# Reshaping a minibinder against an ArsR family regulator

A tryptophan stood near the middle of the site on this target, an ArsR family transcriptional regulator. Its broad indole ring projected from a long helical stretch, among aliphatic side chains, arginines and aspartates. The starting binder was a 65-residue miniprotein whose three helices all touched that tryptophan.

Target sequence: MTNRPDPPPSAATGDSGETGAVLAALADPTRRQVVALLAERGAATATSLARELPVTRQAVVQHLAVLKQAGVVRSEKSGRDVLFELEPASLTGAARWMDAVAARWDQRLATLKAMVEHDARETAG

Starting binder sequence: ILERLEAMEKRMERLEKLVEELIKSGGKHLEEALKILEEMAKDFEMGPKKIDKMIKEVKKAIAKQ

All structures and effects described here were predicted by computation, and none was checked in the laboratory.

The binder's first helix ran along the site, from target Ala95 and Met98, past Trp105, to Val116. Its second helix came back along target Met115, Arg108 and Arg104 to Trp97. Each step below made one or two swaps in the reference, meaning the best design up to that point, and only a step with a positive predicted effect was carried forward.

## Step 1: E39Q

The swap E39Q, in the binder's second helix, had a neutral predicted effect and was not kept. Glu39 had rested against target Arg108 and formed a salt bridge with it. Glutamine, similar in size but uncharged, stayed against the arginine and made a hydrogen bond instead, which apparently served about as well.

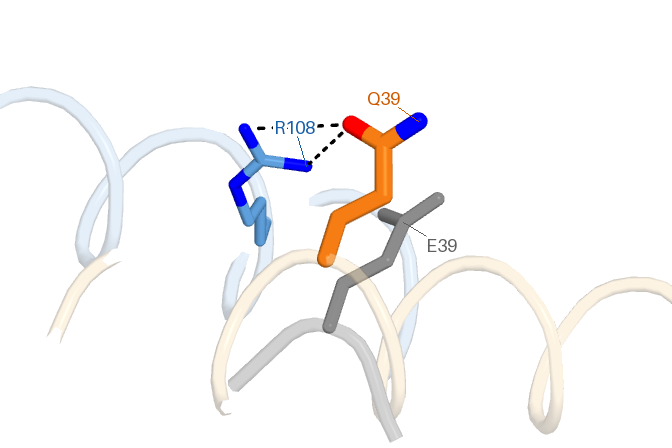
E39Q beside target Arg108, with the old side chain in gray, the new one in orange and the target in blue. In every panel, a dashed line is a polar contact in that particular model; the text counts only contacts that most of the models share.

## Step 2: L18V and A33G

Pairing L18V in the first helix with A33G in the second made no appreciable difference to the prediction, so the reference stood. Leu18 had covered target Leu112, Lys113 and Val116, whereas the shorter valine gave up Val116 and met Leu109. Binder position 33 only grazed target Leu112 and Met115, as either alanine or glycine. The separate effects of the swaps could not be told apart.

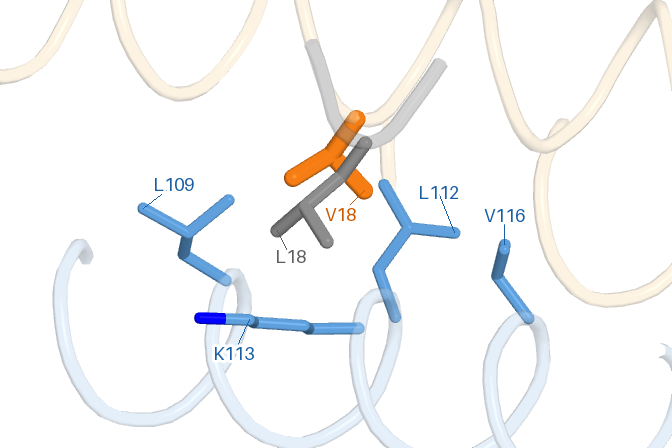
L18V among target Leu109, Leu112, Lys113 and Val116.

## Step 3: D43E

With D43E, in the second helix, the predicted effect was positive, and the variant became the reference. Asp43 had already formed salt bridges with target Arg104 and Arg108, but had packed only against Arg104. Glutamate preserved the bridges and lay against Arg108 as well. Its extra methylene probably let the same negative charge settle more comfortably beside the long arginine side chains.

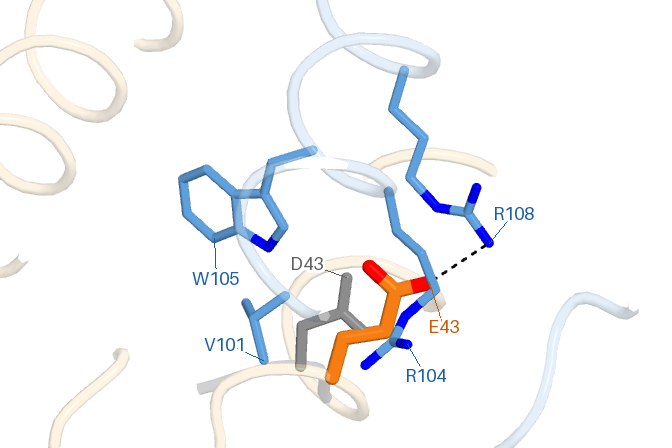
D43E with target Val101, Arg104, Trp105 and Arg108.

## Step 4: F44P and M46P

The double swap F44P and M46P came out neutral and was set aside. Phe44, in the second helix, had touched target Trp97, Met98, Val101 and Trp105, while proline there reached Gly20 and Trp97. In the following loop, replacing Met46 removed its contact with target Leu23 and Ala24 and supplied nothing stable in return. The contacts did not explain why so much lost packing was tolerated.

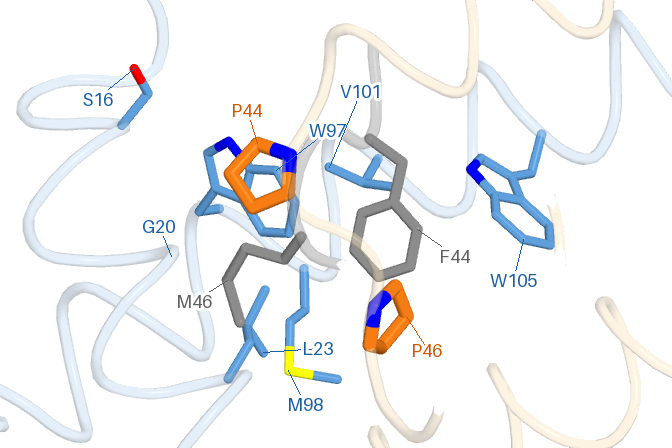
F44P and M46P near target Gly20, Leu23, Trp97, Met98, Val101 and Trp105.

## Step 5: I1W

At the binder's amino terminus, I1W had a negative predicted effect, and isoleucine stayed. Ile1 had nestled in a hydrophobic patch formed by target Leu26, Ala94, Ala95 and Met98. Tryptophan left that patch for target Val35, and the binder's neighboring Leu2 lost its hold on target Arg32 and Val35. The indole was probably too bulky for the space that isoleucine had filled.

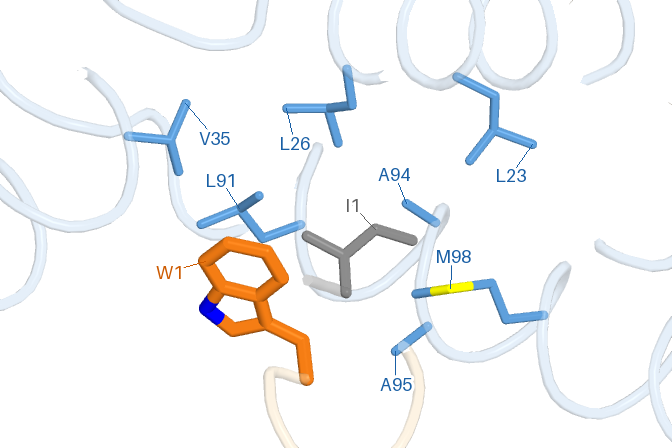
I1W with target Leu26, Val35, Ala94, Ala95 and Met98.

## Step 6: I1R

The predicted effect of I1R was strongly negative, and the swap was discarded. The variant could not be placed reliably on the target, so its contacts were unknown. A plausible reading was that the nonpolar patch around target Leu26 and Met98, which had accommodated isoleucine, offered nothing to compensate for burying a charged group.

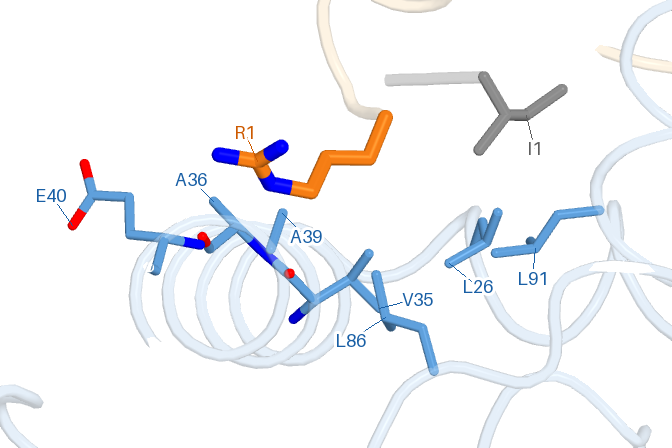
I1R, with the variant laid onto the earlier design's pose, near target Leu26, Val35, Ala36 and Leu91.

## Step 7: R4G

Early in the first helix, R4G gave a negative predicted effect and was dropped. Arg4 had lain across target Ala95, Met98 and Asp99, with a salt bridge to Asp99 and a hydrogen bond to the backbone of Ala95. No trustworthy arrangement of the complex emerged for the variant. Glycine removed the whole side chain and may also have loosened the helix, and either change could have contributed.

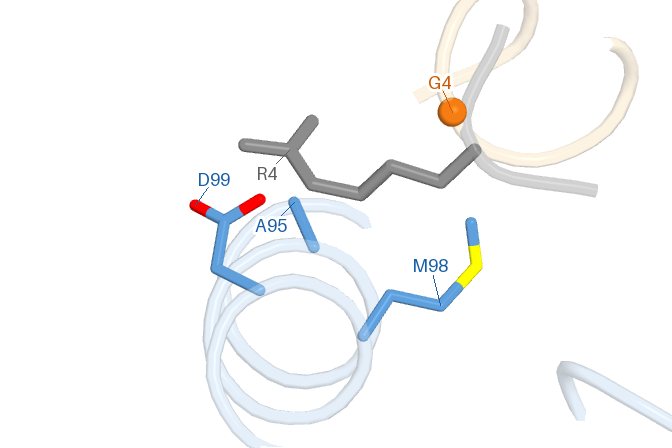
R4G opposite target Ala95, Met98 and Asp99.

## Step 8: H29Y

H29Y, in the second helix, left the prediction about where it was, and histidine was retained. In the reference, His29 touched target Met115. Tyrosine extended to His118 and Asp119 on the target and hydrogen-bonded to His118, while binder Glu39 stopped packing against target Arg108. A wider local footprint thus brought no net gain.

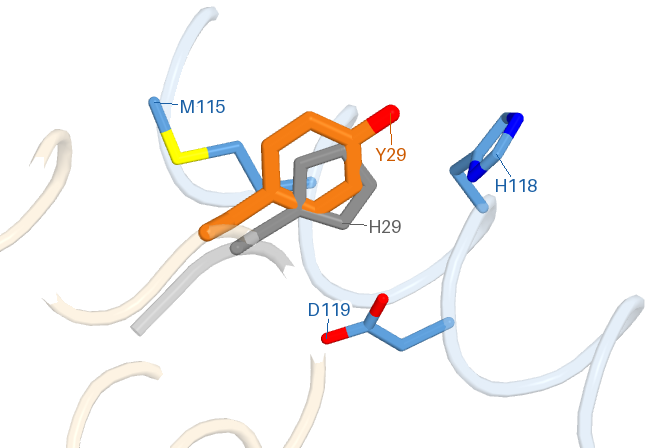
H29Y beside target Met115, His118 and Asp119.

## Step 9: R14M

The first-helix swap R14M was neutral in its predicted effect and was not adopted. Arg14 had only brushed target Leu109, and methionine did the same. Exchanging a charged flexible chain for a nonpolar one created no real contact at this edge of the interface.

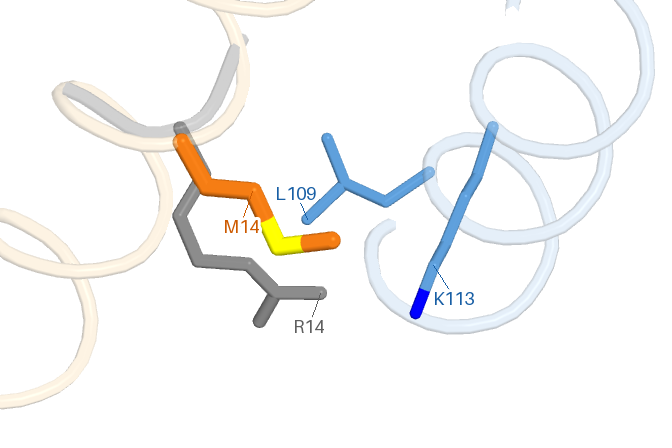
R14M near target Leu109 and Lys113.

## Step 10: L5M

No clear predicted change followed L5M, also in the first helix, so leucine remained. Leu5 had sat against target Leu26, Arg32 and Met98, and methionine held on to Leu26 and Arg32 but not Met98. Their similar volume and hydrophobic character probably made the two side chains nearly interchangeable here.

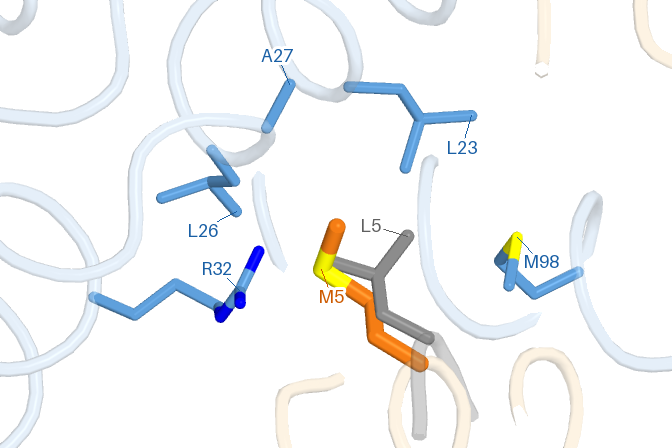
L5M with target Leu26, Arg32 and Met98.

## Step 11: F44M

F44M had a neutral predicted effect, leaving the reference as it was. The binder's phenyl ring had spanned target Trp97, Met98, Val101 and Trp105, whereas methionine touched only Trp105. As with the prolines in step 4, the footprint shrank without an evident penalty, a result the contacts did not account for.

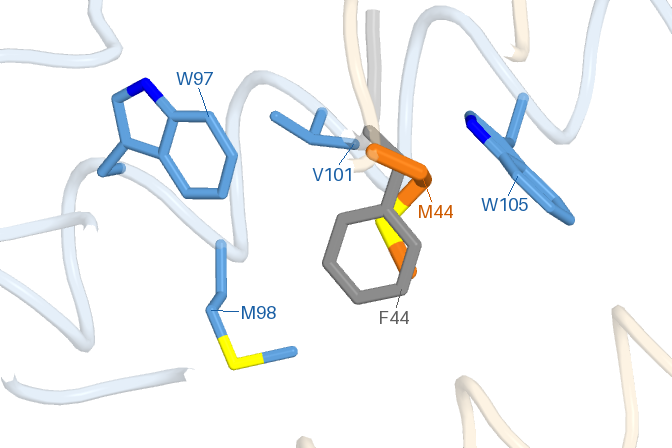
F44M facing target Trp97, Met98, Val101 and Trp105.

## Step 12: R14Y

For R14Y the predicted effect was positive, and Tyr14 joined Glu43 in the reference. Where arginine had skimmed target Leu109, tyrosine packed against it. Methionine had already removed the charge without benefit, so the gain more likely came from the broad, rigid ring offering a surface to the leucine.

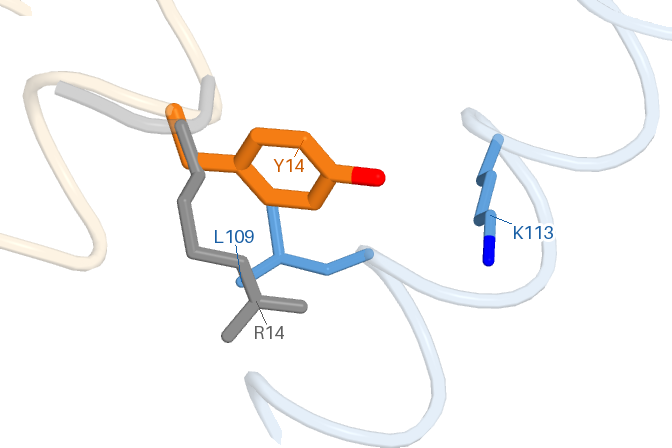
R14Y near target Leu109 and Lys113.

## Step 13: R4H

R4H moved the prediction in the negative direction, and arginine was kept. Histidine still touched target Ala95 and Met98, but at Asp99 a hydrogen bond replaced both the packing and the salt bridge. Taken with the glycine result, this suggested that binder position 4 benefited from arginine's reach and positive charge, which a shorter, mostly uncharged ring could not match.

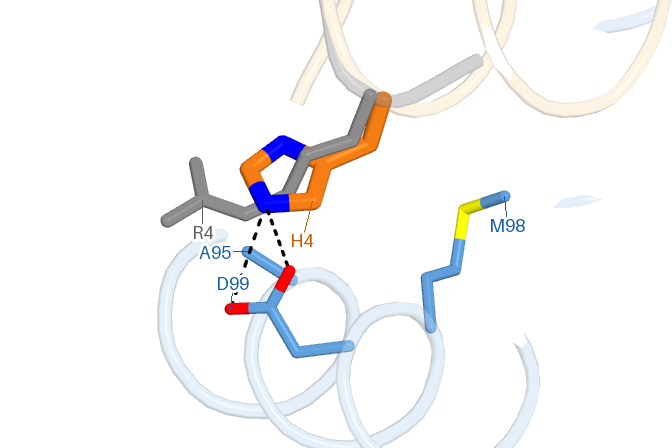
R4H opposite target Ala95, Met98 and Asp99.

## Step 14: L18V

Made alone, L18V had a negative predicted effect and was rejected. Valine kept target Leu112 but lost Lys113 and Val116. Farther away, binder Ser25 parted from target Asp119, and binder Glu39 no longer packed against target Arg108. Valine seemed too short in this setting. It had been tolerated in step 2, where it kept more of its contacts, but that variant also carried A33G and lacked Tyr14 and Glu43, so the cost appeared to depend on context.

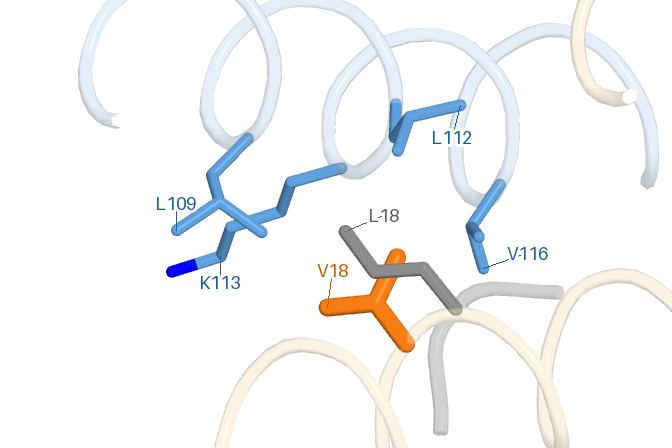
L18V with target Leu109, Leu112, Lys113 and Val116.

## Step 15: L18F

Enlarging the same residue with L18F proved negative in the prediction, and Leu18 stayed. Phenylalanine kept target Leu112, Lys113 and Val116 and added Leu109, but binder Tyr14 lost its own contact with Leu109. The two rings may have competed for that surface, so that the new contact displaced a useful one.

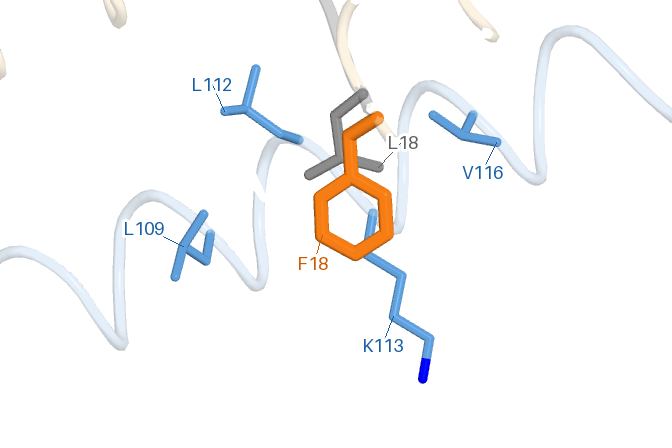
L18F among target Leu109, Leu112, Lys113 and Val116.

## Step 16: F44V

The predicted effect of F44V was negative, and the swap went no further. Phe44 had contacted target Trp97, Val101 and Trp105 in this reference, and valine retained only Trp105. Methionine had done the same without penalty in an earlier reference, so lost packing was not a sufficient explanation. Valine's short, beta-branched shape may have fitted this spot poorly.

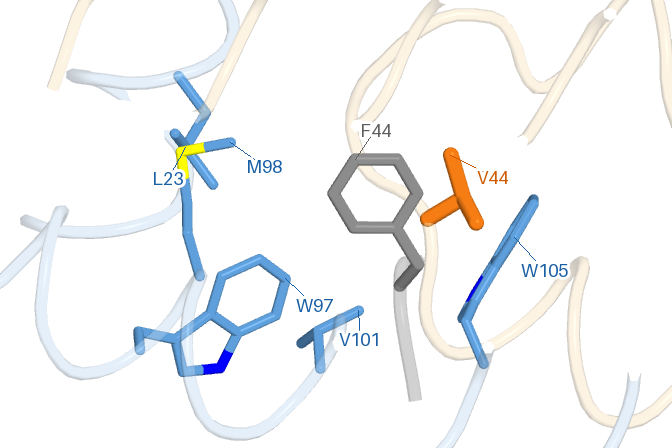
F44V facing target Trp97, Met98, Val101 and Trp105.

## Step 17: S25L and E39Q

Together, S25L and E39Q had a positive predicted effect, and both entered the reference. Ser25, at the end of the first helix, had touched and hydrogen-bonded to target Asp119. Leucine gave up the bond and spread over Asp119 and Ala120. Binder Gln39 stayed against target Arg108 without the salt bridge. Elsewhere, binder His29 gained packing with target His118 and Asp119, and binder Ile36 with target Met115, while binder Leu15 lost target Trp105.

E39Q had been neutral in step 1, which hinted that leucine's larger nonpolar surface mattered. However, the reference had changed since then and S25L was never tried alone, so the credit belonged to the pair.

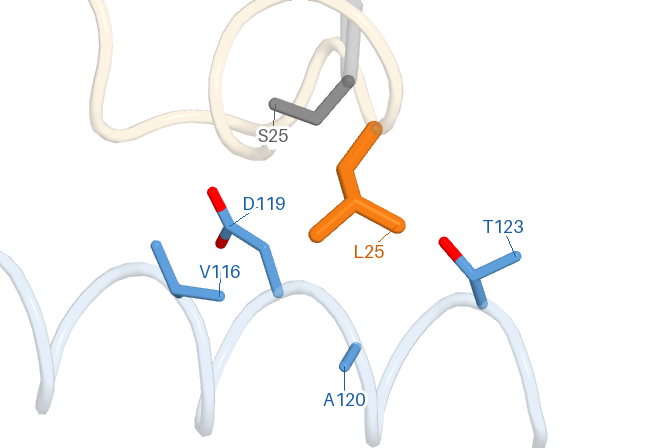
S25L beside target Val116, Asp119, Ala120 and Thr123.

## Step 18: F44Y

F44Y yielded a positive predicted effect and was carried forward. Tyrosine preserved the ring's contacts with target Trp97, Val101 and Trp105 and added Met98, while binder Leu15 returned to target Trp105. No hydrogen bond from the new hydroxyl to the target appeared, so the benefit probably lay in how the ring sat on this hydrophobic surface.

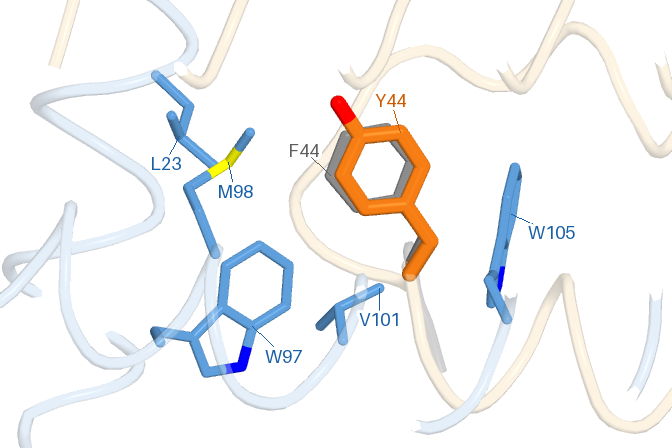
F44Y with target Leu23, Trp97, Met98, Val101 and Trp105.

## The resulting design: R14Y, S25L, E39Q, D43E and F44Y

The reference after step 18 was the best design overall. Relative to the start, the combined predicted effect of its five swaps was strongly positive, and its interface was modelled with confidence.

Final binder sequence: ILERLEAMEKRMEYLEKLVEELIKLGGKHLEEALKILEQMAKEYEMGPKKIDKMIKEVKKAIAKQ

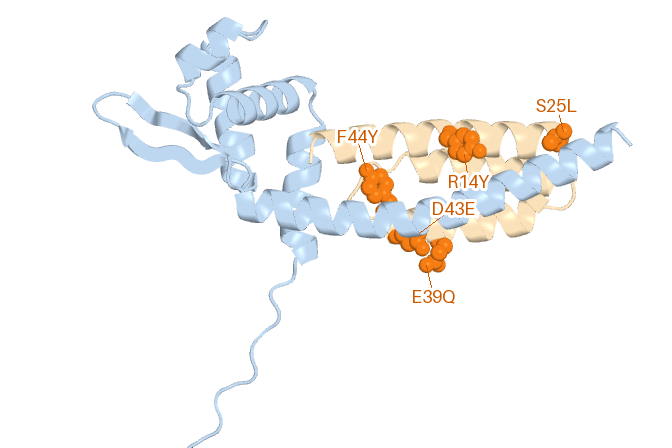
The whole final complex, with the target in pale blue, the binder in pale orange and the side chains that differ from the start as orange spheres.

## What the predictions favored for this target

The predictions favored a long hydrophobic face with complementary charges along its edges. At its center, binder Met8, Arg11, Met12, Leu15, Met40 and Ile51 surrounded target Trp105, although none of these was varied. Beside them, tyrosine was the best residue tried at binder position 44. Farther along, the preferred choices were a tyrosine ring at position 14 against target Leu109, and leucine at position 18 across target Leu112, Lys113 and Val116. Aliphatic side chains held the two ends: binder Ile1 in the patch around target Leu26, and binder Leu25, favored in company with Gln39, by target Ala120.

Among the charged positions, the predictions preferred long side chains, with binder Arg4 reaching target Asp99 and binder Glu43 pairing with target Arg104 and Arg108. Binder position 39 did not need a charge, and positions 5 and 29 tolerated methionine and tyrosine, respectively.

The choices to avoid, by these predictions, were tryptophan and especially arginine at binder position 1, glycine or histidine at position 4, and valine at position 44. With Tyr14 and Glu43 in place, position 18 was best left as leucine, since both the smaller valine and the larger phenylalanine were disfavored.